Engineer: How does a binder grip a surface where acidic side chains lie beside small hydrophobic patches? That is the problem at this site on acyl carrier protein from the Terrabacteria group. Our binder is a nanobody, numbered sequentially rather than by an antibody scheme.

Target: MVFEKVKEIIAEELGIELDEIKMESDLTDDLGADSLDAIELIMEVESQFDVEIADSEATKIKAVSDIVEYLIAQGK

Starting nanobody: QLQLVESGGGLVQAGGSMRLSCAASRNVDLPDVGWHRQAPGKQRELVAKIVGDRITYADSVKGRFTISRDNTKNTVYLQMNSLKVEDTAVYYCAAVVYEEEQDYWGQGTQVTVSS

Backbone model:
């Protein structure tokens, strides 16, 4: 499941529990990511799903759901 | 398969109001639903969405548009107030069904705002 993989990536990168992560969670406001964390998260998502996320798309990612929606739209 | 059917579009004068509806073809919890629009010659853009308890609006519509849902009717609404000519577009309802890892889109409804 895309959401389950994305949760695992976020939990590992941010050092938080899977139970803290909801689809609606804001990466910064709810999960405590700073701008470096967000860049590293996007890079790990690109690696694990074998996608390229253009900078124009990356700036639109604020919540966990934004990542999941993007991956589903890419057929992942 | 889930089908989404938009309704409520049409012609409206600038400054006017219009309400769009999006009905789902089956009784399913849709925790990720939203409205997008595509103006002629432009990319499709997010207008508003609901994910769980979180509501998000595009900056261009904040304060003028309101997204809502009626879970008893499996329907999502977009209330559009203070309409401008630049709001003219085809408006699409979209939903993501996480268990299927699938997004679903309606066929769209035309909204035309005349000056």
């Amino acid at each position: 499941m895309v959401f389950e993989k994305v949760k695992e990536i976020i939990a590992e990168e941010l050092g938080i529990e899977l139970d803290e992560i909801k689809m609606e969670s804001d990466l910064t406001d709810d999960l405590g990511a700073d701008s470096l964390d967000a860049i590293e998260l996007i890079m790990e998502v690109e690696s694990q799903f074998d996608v390229e996320i253009a900078d124009s798309e990356a700036t639109k990612i604020k919540a966990v759901s934004d990542i999941v929606e993007y991956l589903i739209a890419q057929g992942k | 398969q889930l089908q989404l059917v938009e309704s409520g579009g049409g012609l409206v004068q600038a400054g006017g109001s219009m309400r769009l509806s999006c009905a789902a073809s089956r009784n399913v919890d849709l925790p990720d639903v939203g409205w997008h629009r595509q103006a002629p010659g432009k990319q499709r853009e997010l207008v508003a969405k609901i994910v769980g308890d979180r509501i998000t609006y595009a900056d261009s519509v904040k304060g003028r548009f309101t997204i809502s849902r009626d879970n008893t009717k499996n329907t999502v609404y977009l209330q559009m107030n203070s309409l401008k000519v630049e709001d003219t577009a085809v408006y699409y309802c979209a939903a993501v069904v996480y268990e299927e890892e699938q997004d679903y889109w309606g066929q769209g409804t035309q909204v035309t705002v005349s000056s």

Analyst: All the structures and binding changes here come from computation, not experiment. Initially, the binder's CDR2 loop forms salt bridges from K49 to target D66 and E69, and from R54 to target D26. Its CDR3 loop reaches target M1, V2 and M23.

Engineer: The first step is V33R+Q102R+D103Y. In CDR1, V33 has no stable target contact. In CDR3, Q102 grazes target I72, and D103 grazes I72 and A73. Is this favourable or unfavourable for binding?

Analyst: Favourable, by prediction, so it becomes the working design. Y103 packs against target E69, I72 and A73, while R33 and R102 add no contacts, and binder E101 loses its hydrogen bond to the target M1 backbone. Extra packing or a more positive charge near an acidic target could help, but the mutations aren't separated.

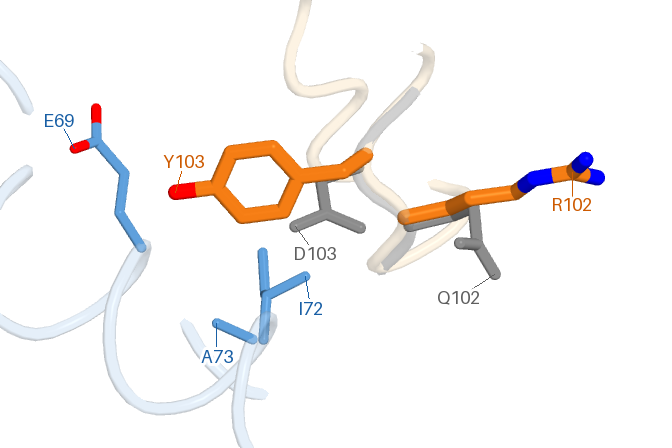
D103Y and Q102R near target E69, I72 and A73, with old side chains gray, new ones orange and target residues blue. Here and below, any dashes link polar atoms that lie close in one sampled model; the text counts only contacts that most of the models share.

Engineer: Y98 rests on target M23 and V68. E101 lies against target M1 and V2, hydrogen bonding to the V2 backbone. Might Y98F+E101D bind more poorly?

Analyst: No; it is predicted to bind better, and both mutations carry forward. F98 and D101 keep the same partners, so the contacts don't explain the gain. Apparently those contacts need neither the hydroxyl nor the longer acid.

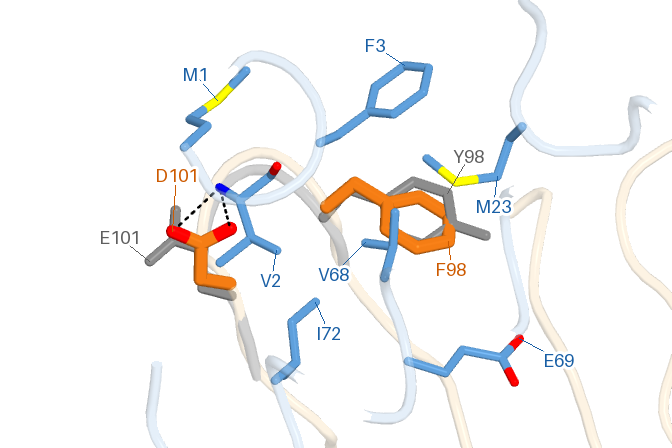
Y98F and E101D with target M1, V2, M23 and V68.

Engineer: V51 sits against target M23, E24 and S65, and D101 against target M1 and V2. Is binding increased, decreased or unchanged by V51A+D101F?

Analyst: Greatly decreased in the prediction, so the working design stays. No reliable bound structure emerges. Alanine may leave a gap, and phenylalanine's side chain cannot hydrogen bond to the target backbone.

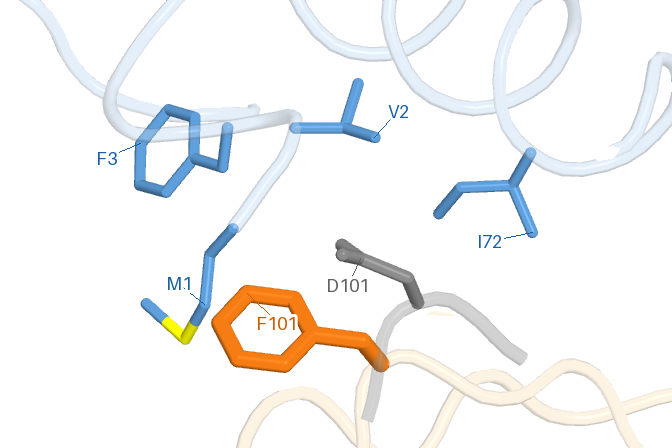
D101F laid onto the earlier pose, near target M1, V2 and F3.

Engineer: D32 presses against target E69, acid beside acid, while Y103 covers target E69, I72 and A73. Is D32G+Y103D favourable or unfavourable?

Analyst: Favourable, as modelled, and this is the new working design. G32 only brushes target E69, and D103 only brushes I72 and A73. Binder V96 now packs against target E69 and I72, and binder F98 against E69, while binder K49 loses its packing there but keeps the salt bridge. Relief of charge repulsion plausibly outweighs losing the tyrosine.

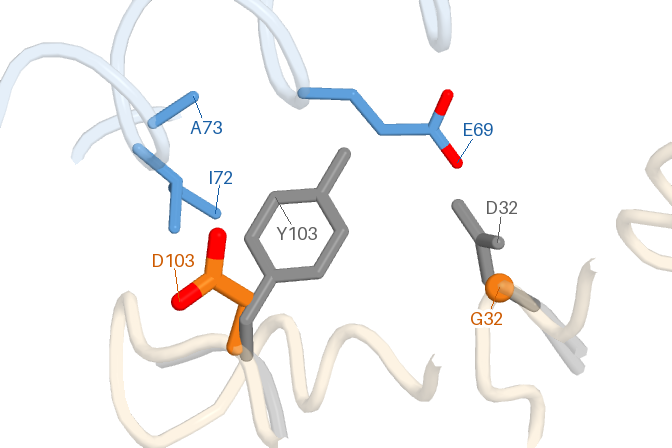
Y103D and D32G beside target E69, I72 and A73.

Engineer: R54 pairs with target D26 and leans on A63. F98 contacts target M23, V68, E69 and I72, and R102 skims I72. Might R54Y+F98L+R102P weaken binding?

Analyst: Yes, much poorer binding is expected, and it is set aside. Its placement is uncertain, but a lost salt bridge, a smaller hydrophobic side chain and a proline constraining CDR3 could each contribute.

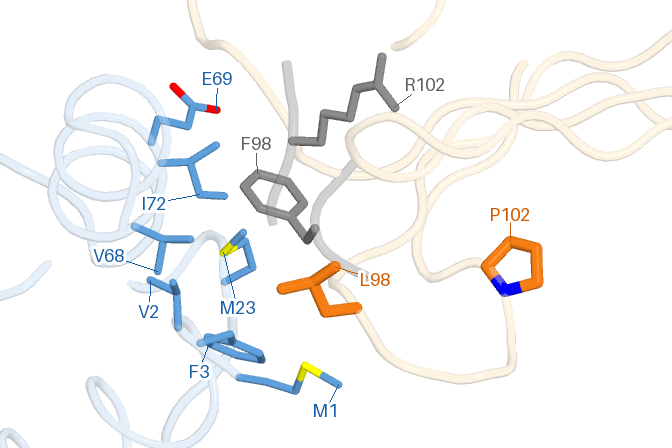
F98L and R102P with target M23, V68, E69 and I72.

Engineer: V51 now rests on target S65 alone, and R102 hardly reaches target I72. How would you classify V51A+R102Q?

Analyst: Predicted binding is sharply decreased, with no dependable pose, so neither mutation stays. Both variants containing V51A fare badly, which suggests valine's bulk matters, though removing a positive charge may also hurt here.

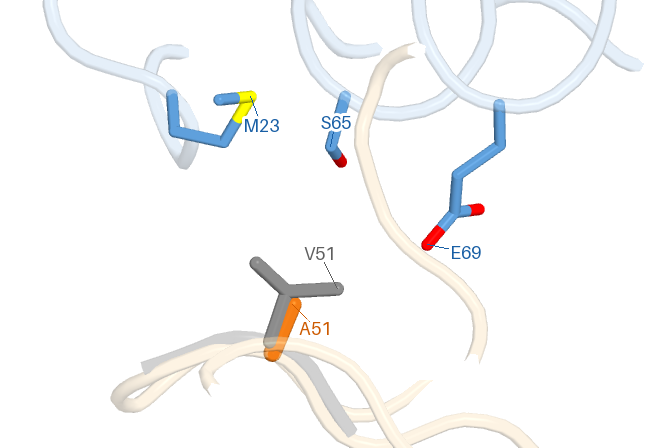
V51A overlaid on the earlier pose, with target M23, S65 and E69.

Engineer: F98L+D101M changes the ring lying on target M23, V68, E69 and I72, and the acid bonded to the target V2 backbone. Favourable or unfavourable?

Analyst: Strongly unfavourable, by computation, so the working design holds. The new contacts can't be trusted. Leucine may cover the patch less fully than a ring, and methionine offers the backbone no carboxylate.

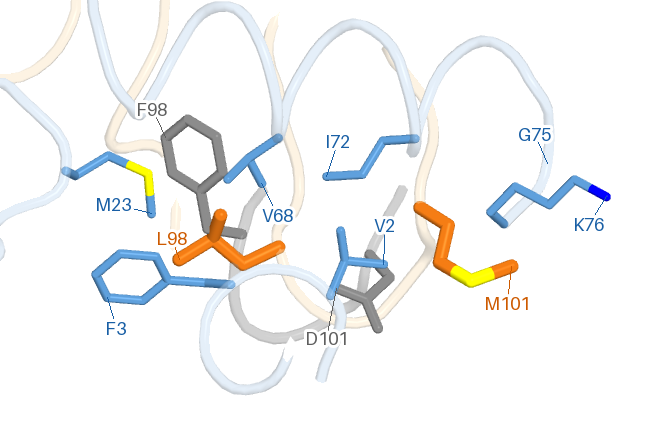
F98L and D101M on the earlier pose, near target V2, M23, V68 and I72.

Engineer: K49 bridges target D66 and E69, while E99 just brushes target M1. Should we expect K49H+E99F to bind more poorly?

Analyst: Yes, far more poorly in the prediction, and it is dropped. No convincing complex forms. Histidine is shorter than lysine and mostly uncharged, so it probably can't satisfy both acids, although E99F may share the blame.

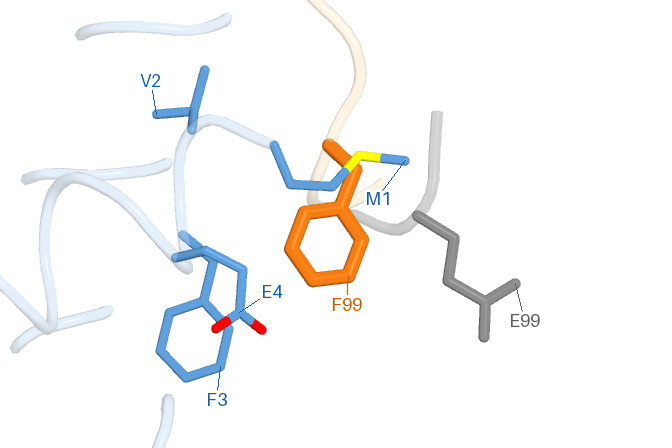
E99F superimposed on the earlier pose, beside target M1, V2, F3 and E4.

Engineer: G32 grazes target E69, K49 pairs with target D66 and E69, and R54 with target D26. Classify the effect of G32P+K49P+R54G.

Analyst: Computed binding is greatly decreased, and nothing carries forward. The pose is unresolved. Both salt-bridging side chains are gone, and the prolines may distort the nanobody's backbone as well.

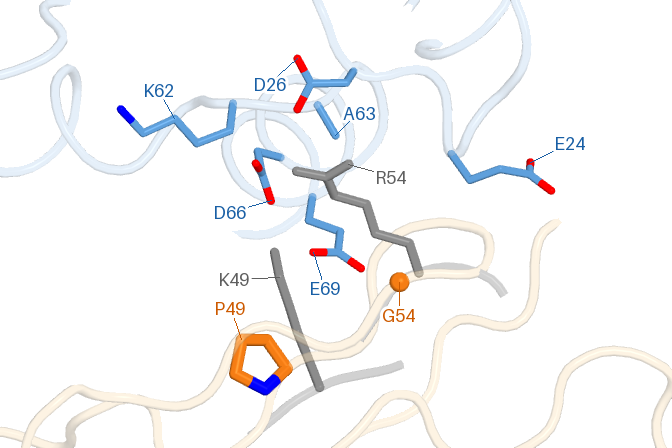
R54G and K49P on the earlier pose, with target D26, A63, D66 and E69.

Engineer: V51 meets target S65, and D53 lightly touches target E24. Does V51Y+D53N favour or disfavour binding?

Analyst: It is predicted to disfavour it heavily, so we keep the working design. There is no clear bound arrangement. Removing an acid near target E24 seems harmless chemically, so I suspect tyrosine is too large for valine's place.

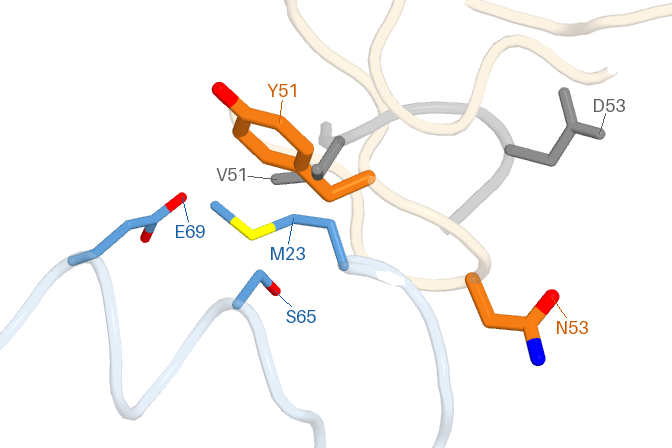
V51Y and D53N with target M23, S65 and E69.

Engineer: D101E+D103E lengthens two acids. D101 holds target M1 and V2, and D103 skims target I72 and A73. Might binding suffer?

Analyst: Yes, much weaker binding is expected, and both aspartates stay. Yet E101 hydrogen bonds to the backbones of target M1 and V2 and packs against both residues and I72, while E103 packs against target A73. These contacts don't explain the loss. Longer, more flexible side chains may cost more to hold still.

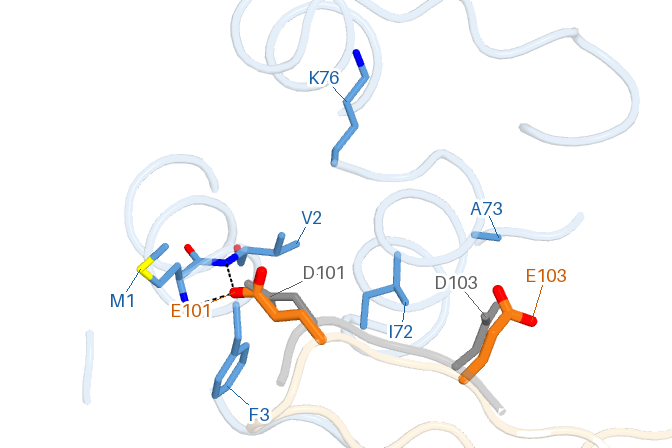
D101E and D103E near target M1, V2, I72 and A73.

Engineer: R54 engages target D26 and A63, and E99 scarcely meets target M1. Does R54A+E99D increase binding, decrease it or leave it unchanged?

Analyst: It decreases predicted binding steeply and isn't kept. No trustworthy pose results. Since E99D preserves charge at a marginal contact, losing arginine's salt bridge is the likelier cause.

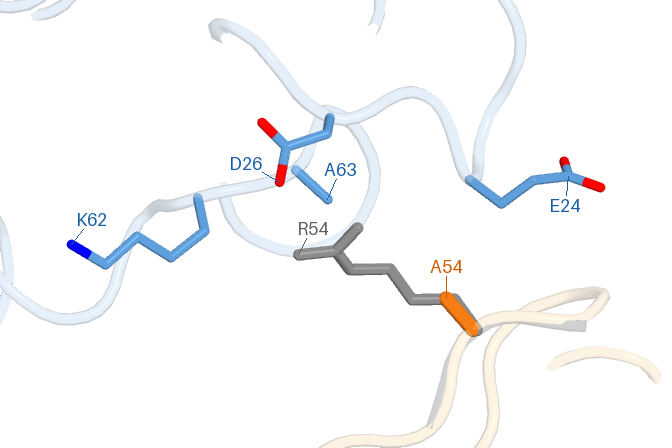
R54A placed on the earlier pose, near target E24, D26, K62 and A63.

Engineer: R54L+D101P replaces the arginine paired with target D26 and the aspartate at target M1 and V2. Is that favourable or unfavourable?

Analyst: Very unfavourable, as modelled, so the working design stands. The binder finds no definite position. Leucine could supply packing but no charge, and proline would restrict the loop while removing a hydrogen-bonding side chain.

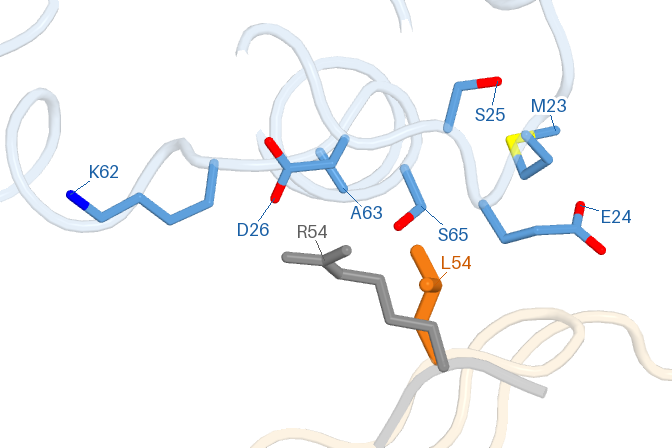
R54L on the earlier pose, with target E24, D26 and A63.

Engineer: G32D+R33V restores two starting residues. G32 has slight contact with target E69, and R33 has no consistent partner. Might this bind more poorly?

Analyst: Yes, a large loss is predicted, so G32 and R33 remain. The geometry is uncertain, but renewed repulsion from target E69 would fit. R33 might also help through overall charge or loop shape.

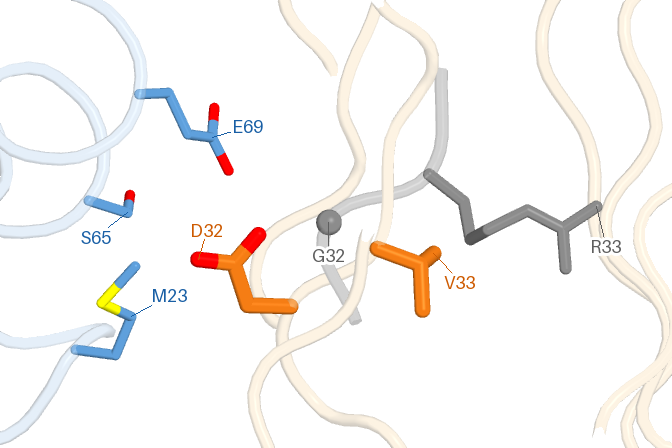
G32D and R33V with target M23, S65 and E69.

Engineer: K49 pairs with target D66 and E69, and D101 bonds to the target V2 backbone. How do you classify K49G+D101K?

Analyst: Expected binding is much decreased, with no credible pose, and the variant is discarded. Glycine cannot make the salt bridges, and a lysine at 101 presumably can't replace them or accept a backbone hydrogen bond. Where a charge sits seems to matter.

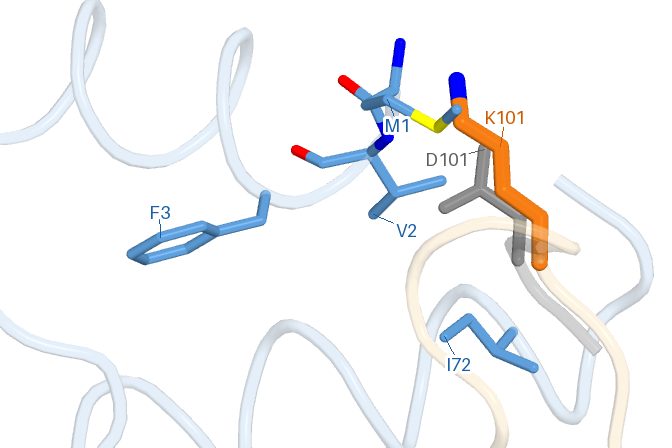
D101K overlaid on the earlier pose, beside target M1, V2 and F3.

Engineer: R102 grazes target I72, and D103 grazes I72 and A73. Is R102E+D103F favourable or unfavourable?

Analyst: Strongly unfavourable in the prediction, so it isn't adopted. F103 packs against target I72 and A73, while E102 still only brushes I72. The contacts don't account for the drop. Reversing the charge at 102 near an acidic surface may cost more than the ring returns.

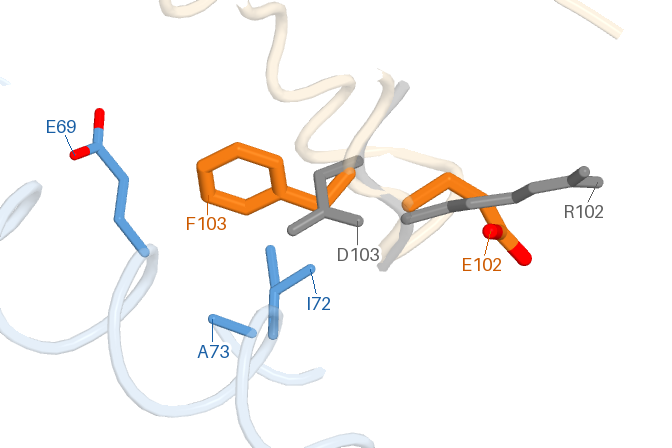
D103F and R102E near target E69, I72 and A73.

Engineer: R54 pairs with target D26, F98 covers the patch around target M23 and V68, and D101 holds target M1 and V2. Might R54E+F98R+D101G bind more poorly?

Analyst: Yes, far poorer binding is expected, and the working design is unchanged. No pose is well supported. The mutations would likely set an acid against target D26, push a charge onto hydrophobic surface and remove a hydrogen bond.

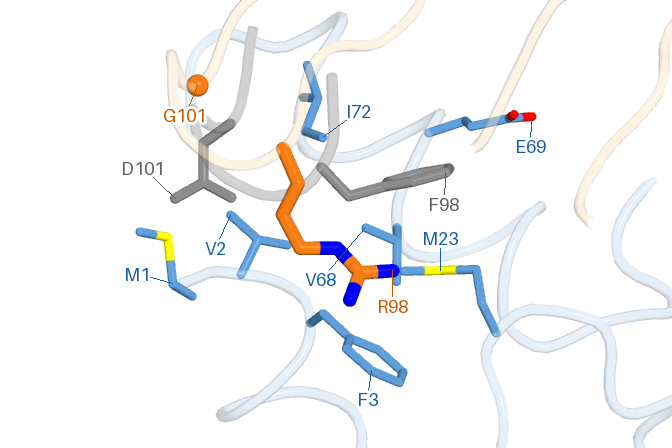
F98R and D101G on the earlier pose, with target M1, V2, M23, V68 and I72.

Engineer: Which design comes out best overall?

Analyst: The working design from the fourth step, which differs from the start by D32G+V33R+Y98F+E101D+Q102R. It is predicted to bind far better than the start, with moderate confidence in its interface.

Final nanobody: QLQLVESGGGLVQAGGSMRLSCAASRNVDLPGRGWHRQAPGKQRELVAKIVGDRITYADSVKGRFTISRDNTKNTVYLQMNSLKVEDTAVYYCAAVVFEEDRDYWGQGTQVTVSS

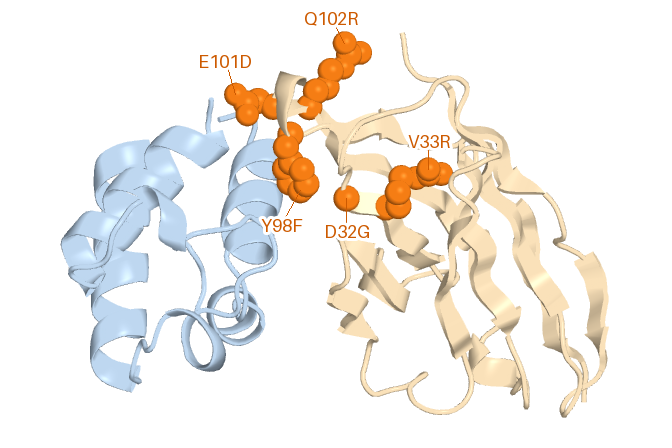
The whole final complex, target pale blue and binder pale orange, with side chains that differ from the start as orange spheres.

Engineer: So what does this target want from a binder?

Analyst: The predictions favour long, positive side chains facing its acids: K49 for target D66 and E69, and R54 for target D26. They favour a compact valine at 51 against target S65, an aromatic F98 over target M23, V68, E69 and I72, and V96 alongside. A short acid at 101 suits the target's backbone at V2. Around that core, they prefer glycine at 32 and arginines at 33 and 102.

Every step combines mutations, so these individual preferences are inferences. They argue against placing an acid at 32 near target E69, removing the salt bridges, resizing V51, replacing the ring at 98 or introducing prolines at this interface. Extra contacts at 103 don't by themselves mean better predicted binding.